# Side-chain changes in a nanobody against ribosomal protein uL24

The starting design is a 118-residue nanobody modelled against the strands and loops of large ribosomal subunit protein uL24 from *Wolbachia pipientis* wMel. All structures and binding outcomes described here are computed predictions, not measurements.

Target sequence: MSAKIKSGDDVIVLTGKDKGKIGKVIKVIARDAKKKVIVSGVNVHKRHTKPKAGSSGGILNKELAIDISNVATLDPKYKTPTRVGFKVIDGRKVRFAKVSGEVID

Starting nanobody: QVQLVESGGGLVQAGGSLRLSCAASGFISDDNLFAWFRRAPGKEREFVAAIMVGSGITFYTDSVKGRFTISRDHAKNTVSLQMNSLRPEDTAVYYCATGDFSQPNYYWGQGTRVTVSA

A model of the two together, with the target as the first chain:
Amino acid sequence: MSAKIKSGDDVIVLTGKDKGKIGKVIKVIARDAKKKVIVSGVNVHKRHTKPKAGSSGGILNKELAIDISNVATLDPKYKTPTRVGFKVIDGRKVRFAKVSGEVID
Amino acid sequence: QVQLVESGGGLVQAGGSLRLSCAASGFISDDNLFAWFRRAPGKEREFVAAIMVGSGITFYTDSVKGRFTISRDHAKNTVSLQMNSLRPEDTAVYYCATGDFSQPNYYWGQGTRVTVSA
Repeated sequence: MSAKIKSGDDVIVLTGKDKGKIGKVIKVIARDAKKKVIVSGVNVHKRHTKPKAGSSGGILNKELAIDISNVATLDPKYKTPTRVGFKVIDGRKVRFAKVSGEVID
Repeated sequence: QVQLVESGGGLVQAGGSLRLSCAASGFISDDNLFAWFRRAPGKEREFVAAIMVGSGITFYTDSVKGRFTISRDHAKNTVSLQMNSLRPEDTAVYYCATGDFSQPNYYWGQGTRVTVSA
């Protein structure tokens, strides 16, 4: 089954502390019936790394996953939030932006 | 059914300002957005700005960022576009639109003309 949101897509966060942020999808995580996404610059947490032999450690920024329902894809024509649908073109199933009808793939 | 009426268009010198308004009648849900599009002579409509009804999140095309501000009136059924630092390339008919961002059907206003003279 084709995914509605894929790595590399431009999305906007609809809810939560990062509401209004736009970023690219780094990874889509499917677990149990719920899907999550990691979005560049969204839900960023700092973590101190432990020193090891040859390294002093440091601080890392890491994007943590958010619920996929909390984001919307950006329409390539209108640049506004859109939901994603599927249609068949030349025998291939492709994603399209529901608002404009434009193909995303 | 939703009806949209734009107002506030006119002639202005480059560098000047105009404020467009869009009055909506009918049902508007929190899943809707309001948007401004514009059509310059001989060109297709292009996106200018949008605001989501429920969240208040705003969007702008790159050429208007920092110059245009979209906002909703406290009455919830009126949307405004404050246009500052206007340029001749902003000359167009400006259209207000609204729709559920999950559906393909936008409702459109009749348009209001903005002319920016050099």

Residues are numbered sequentially along each chain, without an antibody numbering scheme. In the binder's CDR2, M52, S55, I57 and F59 cover target I12, L14, K19, G20 and P81. In CDR3, F101 and S102 lie along target P81 to R83, and Y106 meets target V99. Framework residues F37 and F47 rest against target Y78 to K79 and T80. Each variant is built on, and compared with, the baseline, meaning the best design so far.

## S55→N and F101→M

Binder S55 touches target K19 and forms a backbone hydrogen bond with it, while F101 lies against target P81, T82 and R83, its backbone bonded to that of R83. With both changes, predicted affinity increases greatly, and this variant becomes the baseline.

M101 preserves the ring's contacts, whereas N55 only grazes target L14 and K19. Binder L33 now reaches target P81, and binder N105 gains a backbone hydrogen bond with target V99. Flexible methionine may fit better than a rigid ring, although neither change is tested alone.

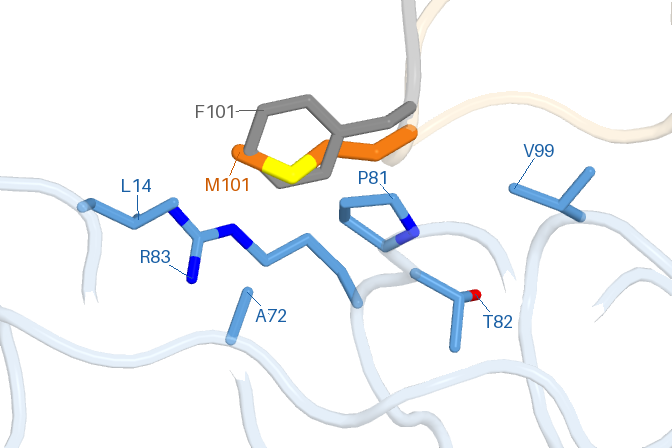
F101→M beside target P81, T82 and R83, with the old side chain gray, the new one orange and target residues blue. These views use one predicted model apiece and draw its polar contacts as dashes; the description keeps to bonds found in a majority of the models.

## I57→V and S102→D

In the baseline, binder I57 contacts target L14 and K19, and S102 rests on target R83. Predicted affinity is about the same after these changes, so neither is kept.

V57 retains K19, but both it and binder M52 lose L14. D102 stays against R83 and adds a salt bridge to target K98. The charge pair may offset the lost nonpolar contact, or both may matter little.

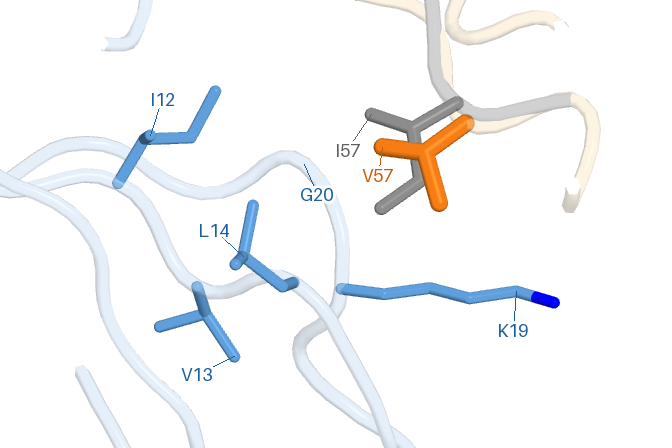
I57→V near target I12, L14 and K19.

## I57→V

This variant takes only the change at binder I57, removing a methyl group beside target L14 and K19. It leaves predicted affinity essentially unchanged, and the baseline stands.

Again V57 and M52 lose target L14, while binder F59 trades target T80 for G20. Since the outcome is similar with or without D102, that residue's salt bridge appears to add little.

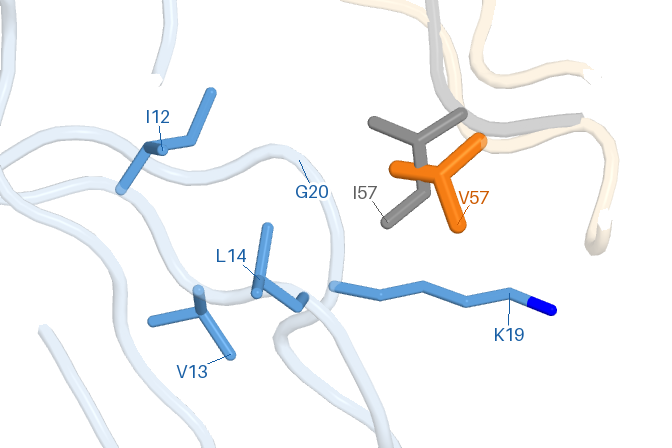
I57→V with target L14, K19 and G20.

## M52→L and Q103→K

Binder M52 leans on target L14, and Q103 sits at the fringe of target K98 and V99. The pair brings no clear predicted gain or loss and is set aside.

L52 only brushes target L14 and P81, and binder L33 loses P81. K103 remains as peripheral as the glutamine, which may explain why a positive charge is tolerated near target K98.

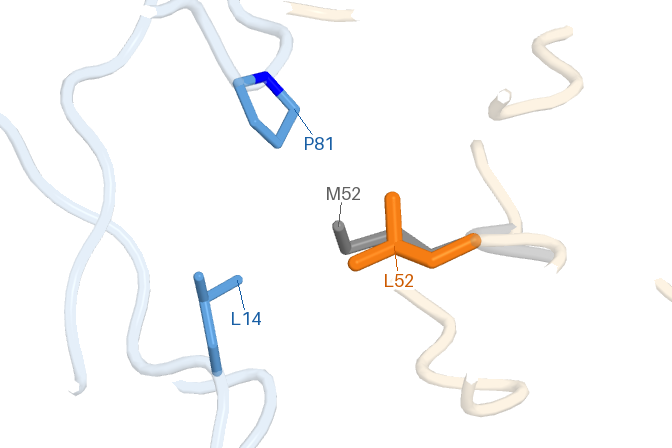
M52→L beside target L14 and P81.

## S29→D and M101→W

Binder S29, in CDR1, has no lasting contact with the target, whereas M101 lies along target P81 to R83. Predicted affinity is far lower for this variant, and the baseline is retained.

D29 is likewise unengaged. W101 keeps the methionine's contacts, including the backbone bond, and also reaches target A72. The contacts alone do not explain the loss; the bulky indole may strain the fit, but an effect of D29 cannot be excluded.

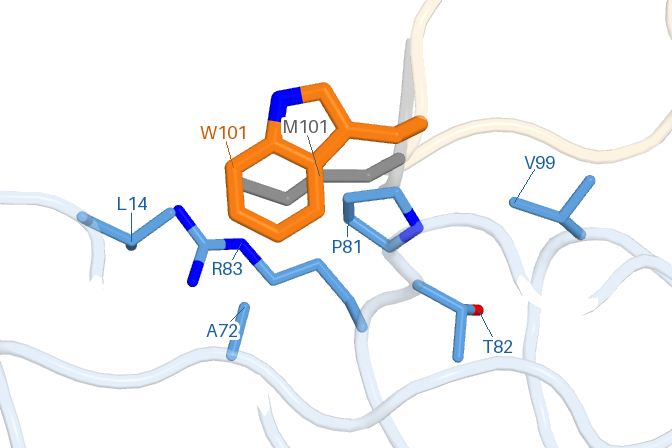
M101→W among target A72, P81, T82 and R83.

## M101→W and S102→W

Here tryptophan replaces both binder M101, on target P81 to R83, and its neighbour S102, on R83. The combination is expected to reduce affinity and is not carried forward.

W101 extends to target L14 and A72, while W102 finds no partner beyond R83. Both variants containing W101 fare worse despite its wider reach, suggesting that fit matters more than size at this position.

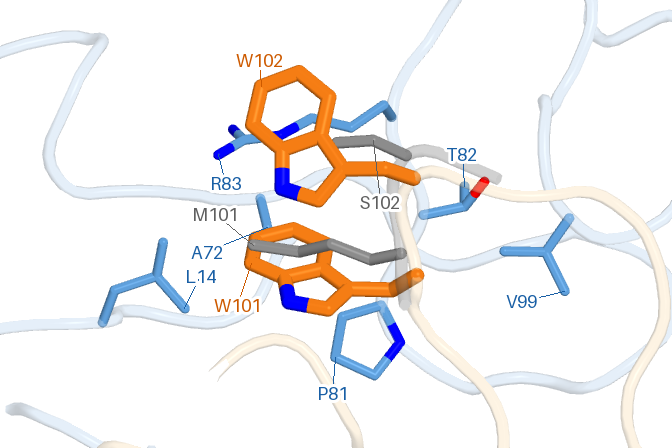
M101→W and S102→W with target L14, A72 and P81 to R83.

## S102→E and N105→V

Binder S102 touches target R83, and N105 pairs its backbone with that of target V99. Changing them produces a large predicted loss, leaving the baseline in place.

E102 forms a salt bridge with target K98, but V105 loses the backbone bond and merely skims V99. Binder Y106 also parts from target Y78. Because an acid at 102 was tolerated earlier, V105 is the likelier cause: branching close to the main chain may disturb the loop shape needed for pairing.

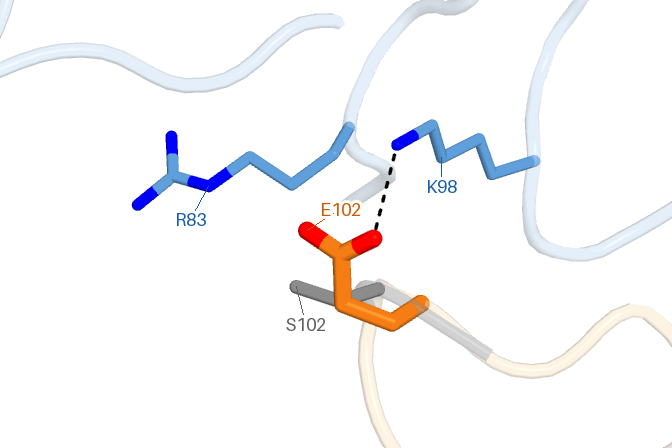
S102→E beside target R83 and K98.

## L33→V

Binder L33, in CDR1, sits against target P81. Shortening it to valine leaves predicted affinity about level, and the baseline does not change.

V33 still reaches the proline, so a smaller aliphatic group seems sufficient. Binder M52 also meets P81, and binder D31 gains a salt bridge with target R83, without evident net benefit.

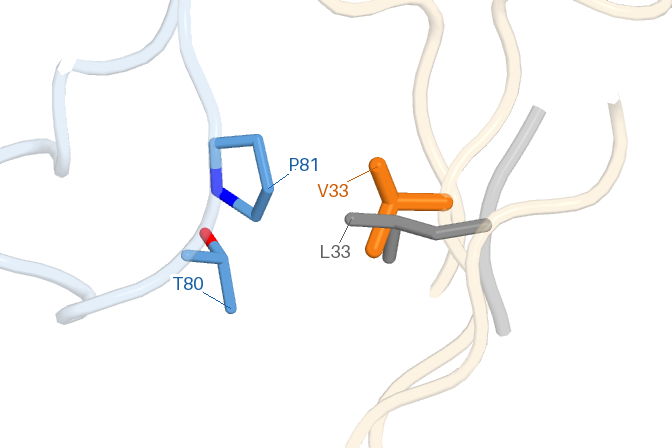
L33→V next to target T80 and P81.

## F59→L

The ring of binder F59 spans target I12, I22, T80 and P81. With leucine in its place, predicted affinity increases slightly, and the change enters the baseline.

L59 keeps I12 and P81. Around it, binder M52 reaches target P81, I57 reaches target G20, and N55 forms a backbone hydrogen bond with target K19. A smaller hydrophobic residue plausibly suits this nonpolar patch while letting the rest of CDR2 settle closer.

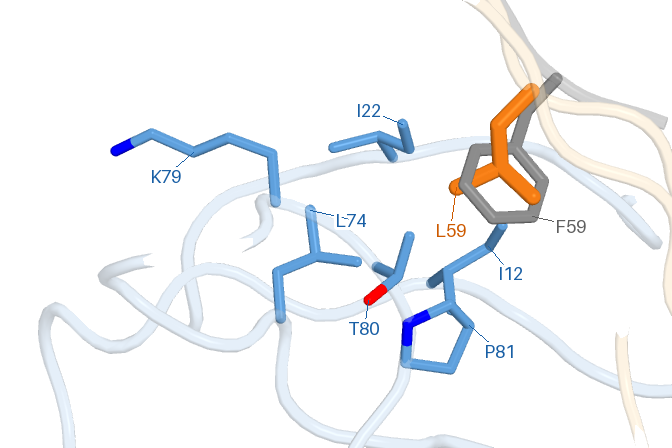
F59→L among target I12, I22, T80 and P81.

## I57→S and N105→I

Binder I57 now covers target L14, K19 and G20, while N105 holds its backbone bond with target V99. Predicted affinity decreases sharply when both are replaced, and the variant is dropped.

The nanobody shifts on the target. S57 meets target K21 and hydrogen bonds to the backbone of I22, I105 has no stable partner, and binder L33, F47 and M52 lose target P81, T80 and L14, respectively. A β-branched residue at 105 again accompanies loss of the V99 bond, though removing the hydrophobic side chain at 57 may also contribute.

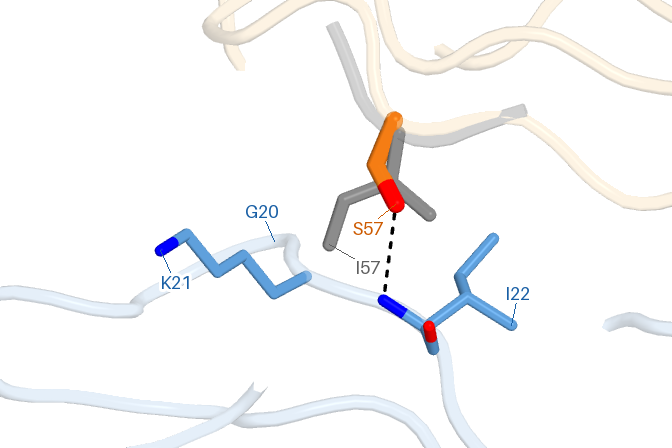
I57→S near target G20, K21 and I22, with the old binder laid onto the new pose.

## D100→M and M101→Y

Binder D100 makes only glancing contact with target V99, and M101 follows target P81 to R83. The result of these changes is a predicted loss, so the baseline stays.

M100 remains marginal, and Y101 reproduces the methionine's contacts, which leaves no obvious explanation at the interface. The outcome fits a preference for methionine over aromatic residues at 101, but removing the charge at 100 could matter too.

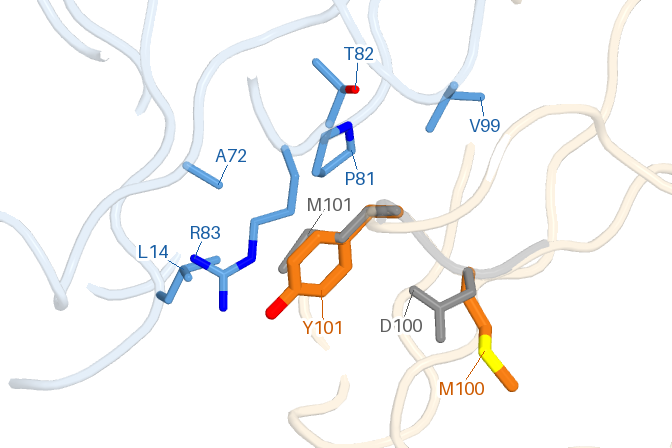
D100→M and M101→Y with target P81, T82, R83 and V99.

## L33→V and I57→V

Binder L33 touches target P81, and I57 touches target L14, K19 and G20. Combined on the baseline containing L59, the two valines are expected to enhance affinity slightly, and both are adopted.

V33 keeps P81, and binder D31 again forms its salt bridge with target R83. V57 gives up G20 but reaches target I12 and, this time, retains L14 along with K19. Each change was neutral alone beside binder F59, so the benefit may depend on their combination or on room left by L59.

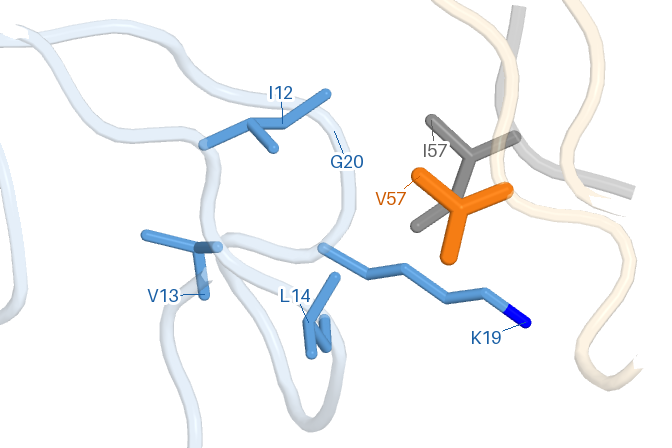
I57→V against target I12, L14 and K19.

## M52→I and L59→Y

Binder M52 bridges target L14 and P81, while L59 now contacts target I12, I22 and P81. Predicted affinity is lower with these changes, and neither is retained.

Y59 keeps the leucine's partners and adds a hydrogen bond to the backbone of target K79, but I52 loses L14. Binder N55 switches its hydrogen bond from target K19 to L14, V57 leaves target I12, and the D31 salt bridge disappears. The new bond probably fails to repay this rearrangement, which either change could cause.

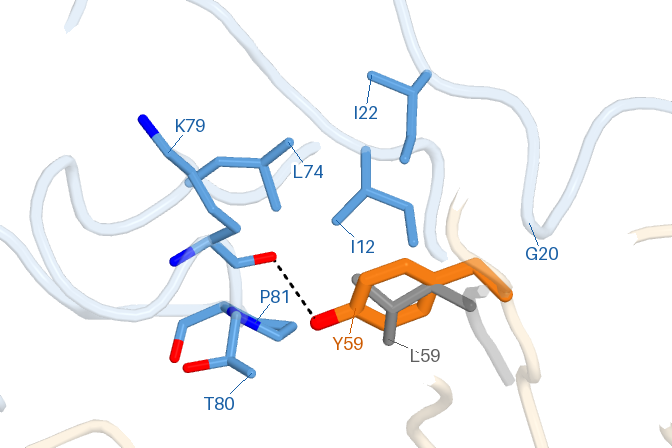
L59→Y among target I12, I22, K79 and P81.

## Y106→E

Binder Y106 lies against target Y78 and V99 and hydrogen bonds to target T80. Glutamate here causes a large predicted loss of affinity, and the baseline is kept.

The variant cannot be placed reliably on the target, so its contacts are unknown. A short, charged side chain presumably cannot replace a ring that supplies both nonpolar surface and a well-placed hydroxyl.

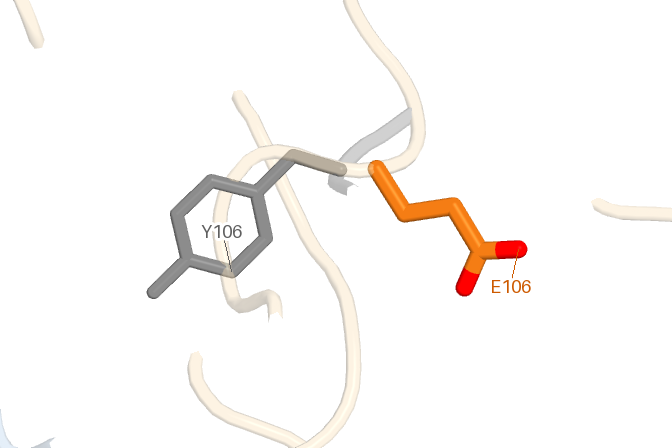
Y106→E with the old binder laid onto the new pose and no target residue close enough to be drawn.

## The design with L33→V, S55→N, I57→V, F59→L and F101→M

The best design overall carries these five changes. Its predicted affinity is far higher than that of the start, and its interface is modelled with confidence.

Final nanobody: QVQLVESGGGLVQAGGSLRLSCAASGFISDDNVFAWFRRAPGKEREFVAAIMVGNGVTLYTDSVKGRFTISRDHAKNTVSLQMNSLRPEDTAVYYCATGDMSQPNYYWGQGTRVTVSA

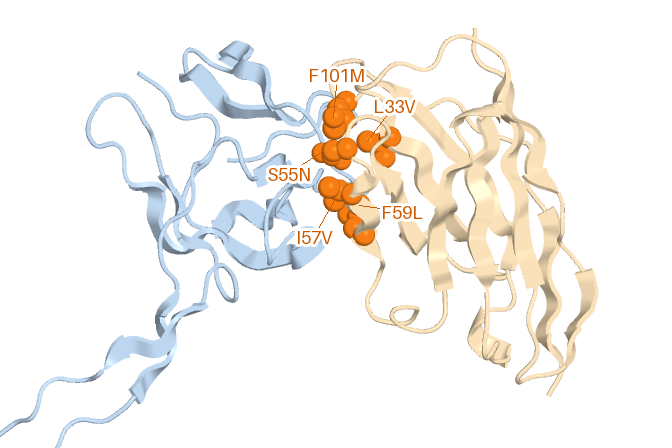
The whole final complex, with the target pale blue, the binder pale orange and the side chains that differ from the start as orange spheres.

Against this target, the predictions favor moderately sized, nonaromatic hydrophobic residues over the patch formed by target I12, L14, I22 and P81. Binder V33, M52, V57 and L59 fill that role, although the predicted gains from trimming side chains there are slight. Alongside them, binder N55 bonds to target K19, and framework F37, F47 and W108 cover target Y78 to T80.

In CDR3, the predictions favor methionine at 101 and asparagine at 105, whose backbones pair with target R83 and V99, and tyrosine at 106 against target Y78, T80 and V99. They argue most directly against glutamate at 106. Aromatic residues at 101 and β-branched residues at 105 also appear best avoided, though that evidence comes from paired changes. A salt bridge to target K98 offers no evident advantage; the favored designs preserve the CDR3 backbone pairing and a close hydrophobic fit around target P81.